# Substitutions in a minibinder against an archaeal DUF3368 protein

The target was a DUF3368 domain-containing protein from Archaea.

Target sequence: MDASVFIAFYTELKMGYLLTSMQKQGYEILIPEYILRNEIKTDLDMLHKAIKKGEIRILPQIRDEDIEELRFRFPFLNRGELEVIWWGKYFKGVSKNYWCVLDDGKARKAAQKLEIEIIGTLGIIETLNELEIISKDERKEICEKLRNKGFRMPKSYQC

Starting binder sequence: NPSDDNQNGAGMSVAALRKLFRKALKSGDEERLRRFFRRTPGAAERNLPELLEDARAAGVSDERVAELRRS

The two are predicted to dock like this:
């Protein structure tokens, strides 16, 4: 899961419990160590509590030599995005069910070029509604809150 | 024997995948079914026998599922 998605739920919405509620539905929430250490600067106490409870699992940081091919191919992506894509490529290669959680358009396009399965913050909110964890009205309220805080959405996207 | 659904860093169990699909079937919303396949094409392919079983139980033919997957 990329840093922007953690920041949206934990910092901007103050609704980190929605992500961890998906664990009870059979989803495993994974964060690359690099992102945890280097890209998330706020609300770390809530995040560390979720990790200690086993609600979020840490993926090991990828060695520089192992990520270099992705860095050359996608030089516009930051290291956190490359880490997420690297793990997506790994899970695809071992035939596991996964989503790479990415909001950035260039990162999403890179993942799509690699035929990696992706979802963003809005897709997670839609999934929470489809799982009946949140109501239709709650989904709309959360979506409008993100829009009002400047979250970029597709032009035709309806909350 | 731990659940293999989550053991190797998979983000989504087979049970979670099937639950999402069954809710889409129950909704009667064609776009929600198409979205499921668009977001999980690899997972859907790996678990197609189970998804076809769920679809049949909801009155959706194998051919309808194949059409939804192509969209």
């Amino acid at each position: 899961m990329d840093a922007s998605v953690f920041i949206a739920f934990y910092t901007e919405l103050k609704m980190g419990y929605l992500l961890t509620s998906m664990q009870k539905q059979g989803y495993e929430i994974l964060i690359p160590e690099y992102i945890l250490r280097n890209e998330i600067k706020t609300d770390l106490d809530m995040l560390h509590k979720a990790i200690k409870k086993g609600e979020i699992r840490i993926l090991p940081q990828i060695r520089d030599e192992d990520i270099e091919e992705l860095r050359f191919r996608f030089p516009f992506l930051n290291r956190g995005e490359l880490e997420v894509i690297w793990w997506g490529k790994y899970f695809k290669g071992v035939s596991k069910n996964y989503w790479c959680v990415l909001d950035d358009g260039k990162a999403r396009k890179a993942a799509q070029k690699l035929e990696i399965e992706i979802i963003g913050t809005l897709g997670i909110i839609e999934t929470l509604n489809e799982l009946e964890i949140i109501s239709k009205d709650e989904r709309k309220e959360i979506c409008e809150k993100l829009r009002n805080k400047g979250f970029r959405m597709p032009k035709s996207y309806q909350c | 024997n731990p659940s293999d659904d989550n053991q190797n860093g998979a983000g989504m169990s087979v049970a979670a995948l099937r639950k999402l699909f069954r809710k889409a079937l129950k909704s009667g919303d064609e776009e929600r079914l198409r979205r499921f396949f668009r977001r999980t094409p690899g997972a859907a392919e790996r678990n197609l026998p189970e998804l076809l079983e769920d679809a049949r139980a909801a009155g959706v033919s194998d051919e309808r599922v194949a059409e939804l997957r192509r969209s």

All structures, and every gain, loss or neutral effect, were computed rather than measured.

## Design 1

The starting binder, the initial reference, received glutamine in place of Asp5, a loop residue with no lasting target contact. Predicted binding was essentially unchanged, and the substitution was dropped. Glutamine found no partner either, so the charge probably mattered little.

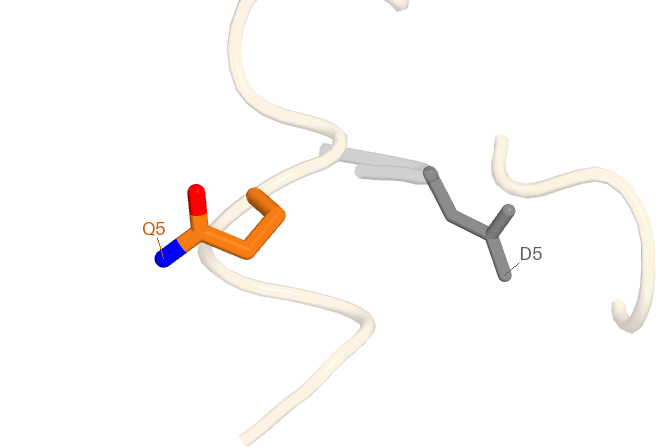
Glutamine (orange) in place of Asp5 (gray, overlaid on the new pose), with no target residue (otherwise blue) near enough to draw. Only one of the repeated predictions is pictured each time, with dashes for its possible hydrogen bonds; the text counts only contacts that most of the models share.

## Design 2

Glutamate was put in place of Met12, a binder strand residue resting against the target's Tyr27, Asn97 and Trp99. The modelled interaction got weaker, and methionine stayed. No reliable pose emerged, but a charged group would plausibly be costly beside those aromatic rings.

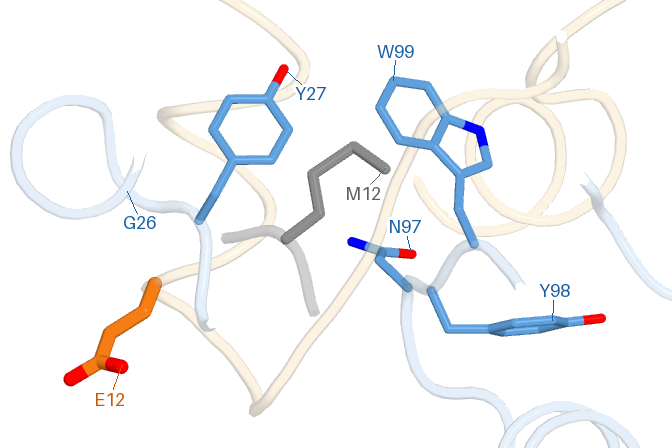
Glutamate in place of Met12, overlaid on the reference pose beside target Tyr27, Asn97 and Trp99.

## Design 3

The binder took threonine in place of Ser13, a loop residue hydrogen-bonded to target Gly26. Predicted binding held level, so serine remained. Threonine kept the bond between backbones but exchanged the side-chain bond for packing, apparently an even trade.

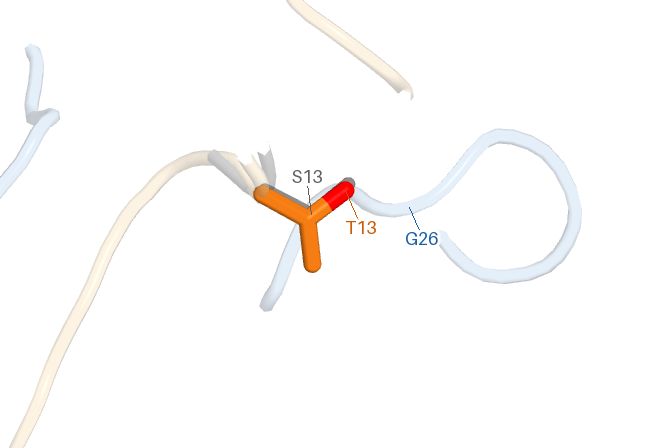
Threonine in place of Ser13, beside target Gly26.

## Design 4

Valine went in place of Leu20, which reached from the binder's first helix to target Thr127 and Leu131. This was a poorer predicted binder and was discarded. Its pose was too uncertain to interpret, though valine may be too short to reach that patch.

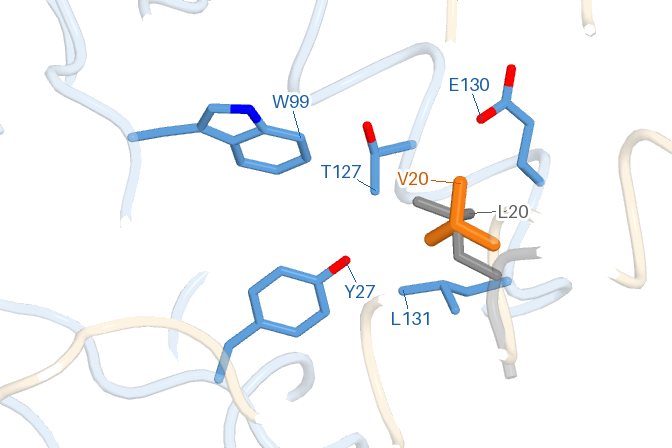
Valine in place of Leu20, near target Tyr27, Trp99, Thr127 and Leu131.

## Design 5

Tyrosine was tried in place of Met12, the binder's contact with target Tyr27, Asn97 and Trp99. The modelled interaction got stronger, and this design became the reference. Tyrosine kept those contacts and the backbone bond to Asn97, and added target Tyr98. Its broad ring probably covered this aromatic patch more fully.

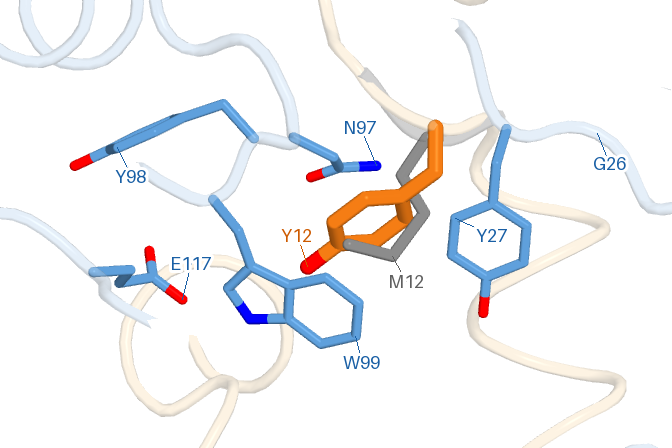
Tyrosine in place of Met12, among target Tyr27, Asn97, Tyr98 and Trp99.

## Design 6

The binder's strand received leucine in place of Gly11, whose backbone bonded to target Glu28 and Asn97. The result was a better predicted binder and the new reference. Leucine kept only the Glu28 bond but settled against target Leu30, Phe91 and Tyr98. Burying these hydrophobic groups likely helped, although the pose also shifted, so the gain may not have been purely local.

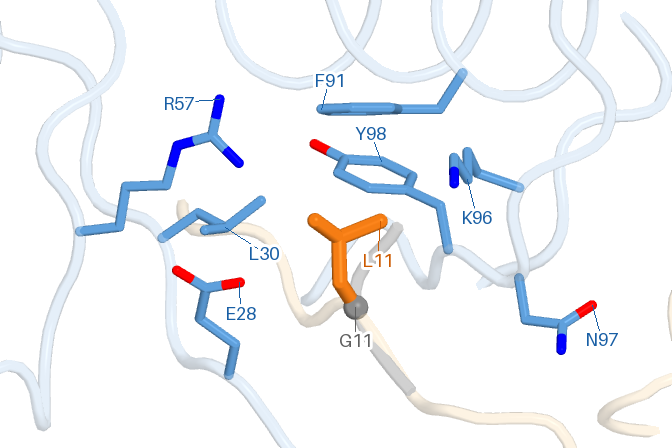
Leucine in place of Gly11, near target Glu28, Leu30, Phe91 and Tyr98.

## Design 7

Glutamine again went in place of Asp5. In the shifted pose, this binder aspartate bonded through its backbone to target Asp2 and lay near the target's acidic Glu81 and Asp104. Predicted binding stayed about the same, and the reference stood. Glutamine only grazed the target, so lost contacts may have cancelled any relief from repulsion.

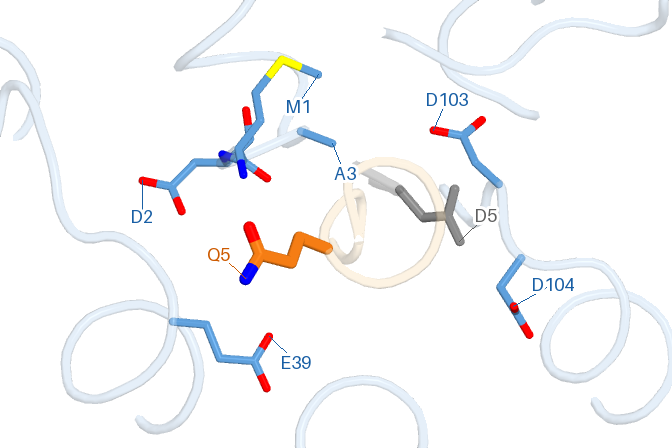
Glutamine in place of Asp5, near target Met1, Asp2, Glu39 and Asp104.

## Design 8

Methionine returned in place of Tyr12, which lay on the target's aromatic patch and now also hydrogen-bonded to target Glu117. The reversal weakened the modelled interaction, so tyrosine was kept. Methionine reached neither Tyr98 nor Glu117, suggesting that the ring's wider coverage still counted in the shifted pose.

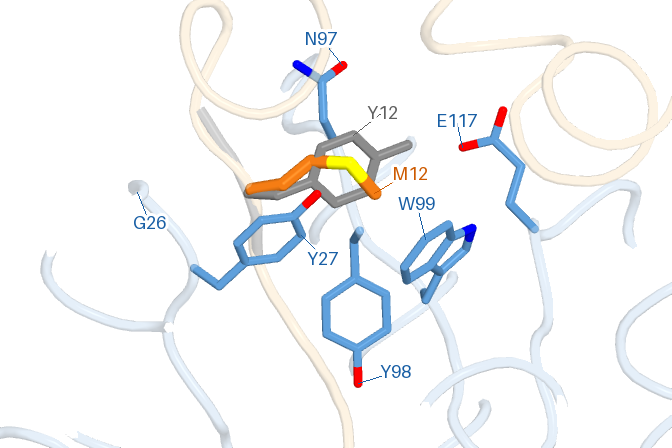
Methionine in place of Tyr12, beside target Tyr27, Tyr98, Trp99 and Glu117.

## Design 9

Proline was put in place of Asn6, a binder loop residue that touched target Met1 and Val101 and hydrogen-bonded to target Asp103 and Thr121. The predicted effect was neutral, and asparagine stayed. Proline retained only the Met1 contact; the structure did not explain why these losses cost so little.

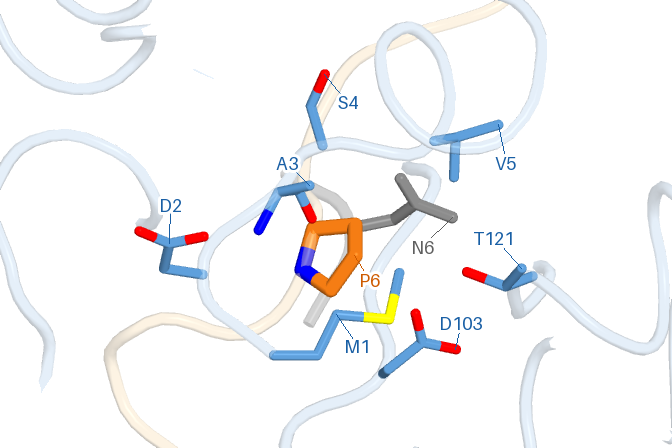
Proline in place of Asn6, near target Met1, Asp103 and Thr121.

## Design 10

The binder took valine in place of Gly9, a strand residue whose only contact was a backbone bond with target Leu30. A better predicted binder resulted and became the reference. Valine preserved that bond and reached target Leu59 and Phe91. It probably filled hydrophobic space that glycine left empty, and its branched shape generally suits strands.

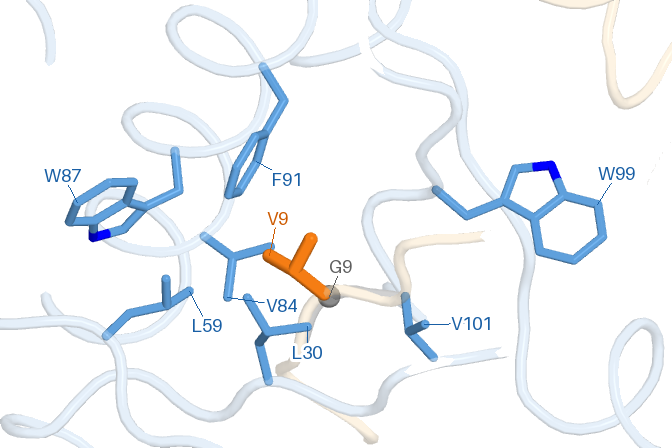
Valine in place of Gly9, near target Leu30, Leu59 and Phe91.

## Design 11

Asparagine went in place of Tyr12, the binder ring lying against target Tyr27, Asn97, Tyr98 and Trp99. The modelled interaction got far weaker, and tyrosine remained. Asparagine kept the backbone bond but packed only against Tyr27. A small polar side chain apparently could not cover this patch.

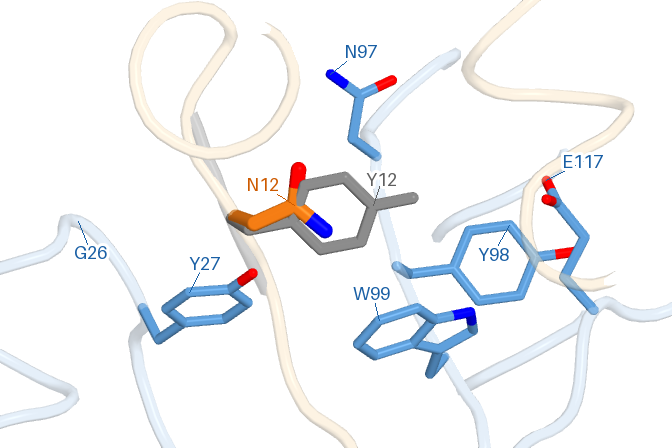
Asparagine in place of Tyr12, among target Tyr27, Asn97, Tyr98 and Trp99.

## Design 12

The binder's second helix received valine in place of Arg35, which formed a salt bridge with target Glu130. Predicted binding hardly moved, and the reference was retained. Valine made no lasting contact, but binder Arg32 took up a salt bridge with Glu130, possibly compensating.

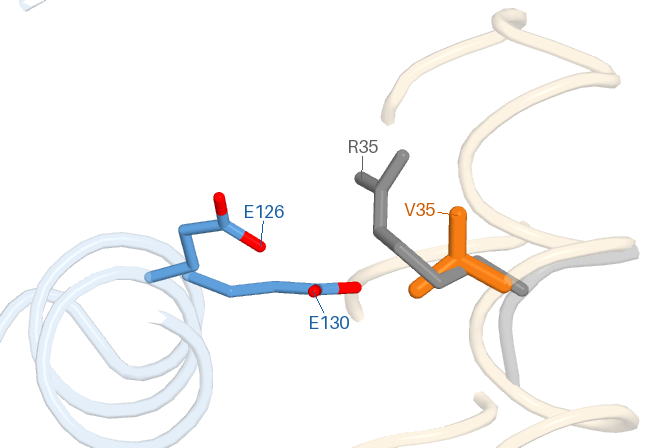
Valine in place of Arg35, near target Glu126 and Glu130.

## Design 13

Isoleucine was tried in place of Gln7, a binder strand residue touching target Ile35, Gly80 and Glu81. The design was an equivalent predicted binder and was set aside. Isoleucine exchanged Gly80 for target Met1 and Val84; this partly polar site may suit either side chain.

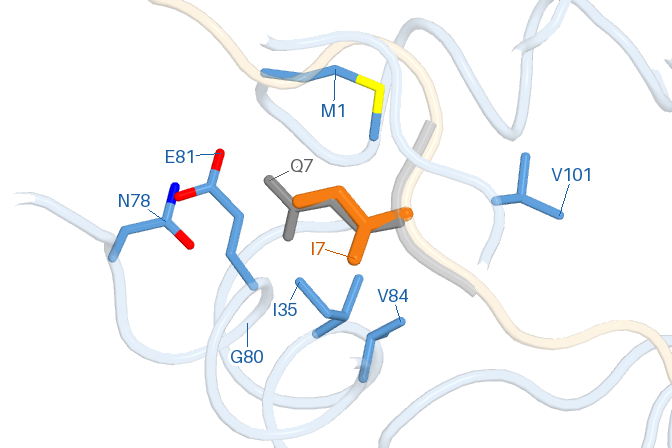
Isoleucine in place of Gln7, near target Met1, Ile35, Glu81 and Val84.

## Design 14

The binder's strand took tryptophan in place of Asn8, which lay against target Phe6 and paired with the backbone of target Val101. The modelled interaction was about as strong as before, so asparagine stayed. Tryptophan kept those contacts and added target Ile29 and Ile124, leaving the lack of gain unexplained.

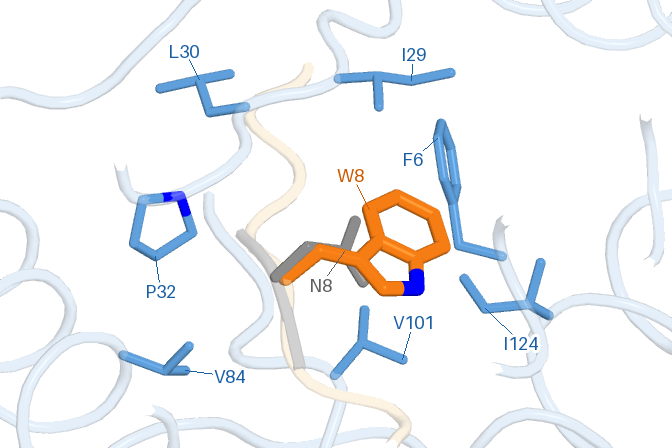
Tryptophan in place of Asn8, among target Phe6, Ile29, Val101 and Ile124.

## Design 15

Phenylalanine went in place of Asn8, the binder's neighbour to target Phe6 and Val101. Predicted binding was similar, and the reference held. The ring added target Ile29. All three residues tried here kept the backbone bond to Val101, which perhaps mattered more than side-chain size.

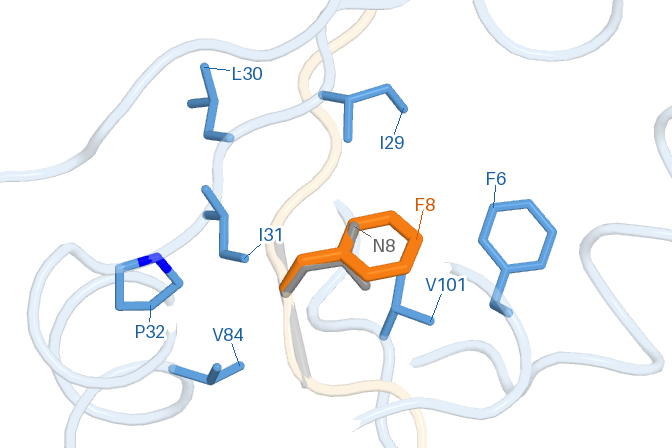
Phenylalanine in place of Asn8, beside target Phe6, Ile29 and Val101.

## Design 16

Arginine was put in place of Lys19, which hydrogen-bonded from the binder's first helix to target Gln25. Neither a better nor a poorer predicted binder resulted, and lysine remained. Arginine added a bond to the backbone of Gln25, but the two long, positive side chains probably did much the same job.

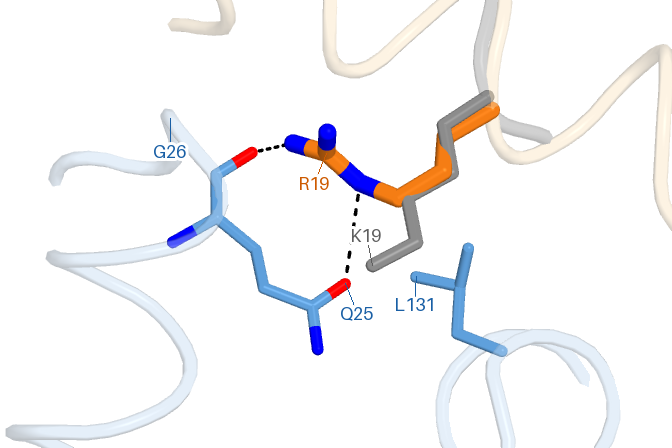
Arginine in place of Lys19, near target Gln25, Gly26 and Leu131.

## Design 17

The binder's third helix received serine in place of Ala43, which rested against target Asn97. The modelled interaction held steady, so alanine was kept. Serine bonded to Asn97 and, through its backbone, to target Glu117. Binder Arg46 lost its own bond to Asn97, possibly offsetting these additions.

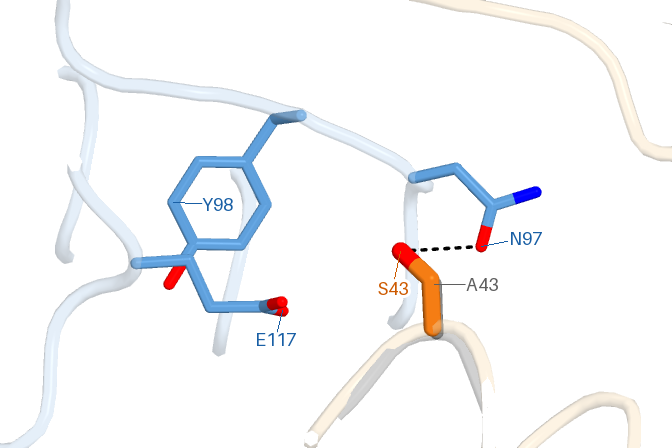
Serine in place of Ala43, near target Asn97, Tyr98 and Glu117.

## Design 18

Tyrosine went in place of Leu11, the binder side chain nestled against target Leu30, Phe91 and Tyr98. This made a poorer predicted binder, and leucine stayed. Tyrosine still touched Leu30 but left both aromatics for target Glu28 and Lys96, suggesting that its longer, rigid ring did not fit leucine's space.

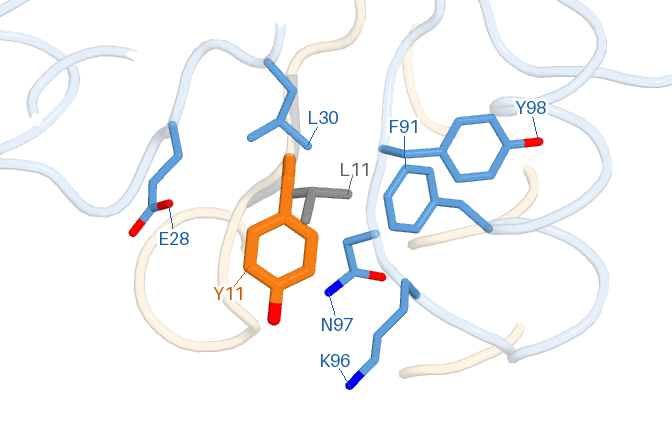
Tyrosine in place of Leu11, near target Glu28, Leu30, Phe91, Lys96 and Tyr98.

## What the predictions favored

Design 10 was the best overall, a far better predicted binder than the start. It carried valine in place of Gly9, leucine in place of Gly11 and tyrosine in place of Met12.

Final binder sequence: NPSDDNQNVALYSVAALRKLFRKALKSGDEERLRRFFRRTPGAAERNLPELLEDARAAGVSDERVAELRRS

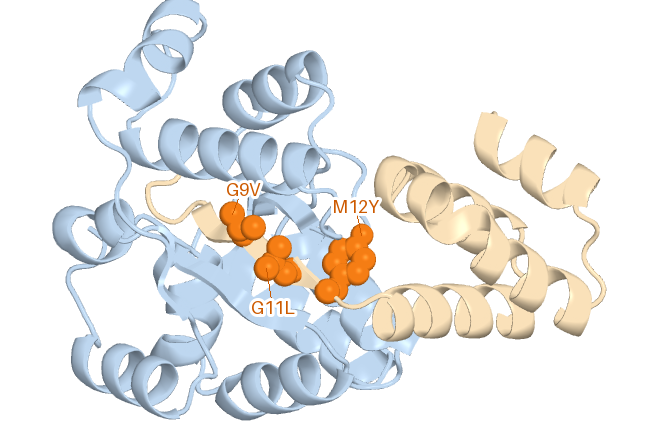
The final complex, with the target pale blue, the binder pale orange and the substituted side chains as orange spheres.

The predictions favored a binder strand that paired with the target's backbone and covered the hydrophobic surface alongside. That meant a compact, branched side chain at position 9 against target Leu59 and Phe91, an aliphatic one at 11 against target Leu30, Phe91 and Tyr98, and tyrosine at 12 against target Tyr27, Tyr98 and Trp99. They also favored keeping binder Leu20 against target Thr127 and Leu131.

The choices to avoid were glycine at binder positions 9 and 11, tyrosine at 11, valine at 20, and glutamate or especially asparagine at 12. Extra hydrophobic contacts at 7 and 8, or rearranged polar contacts on the helices, brought no predicted gain.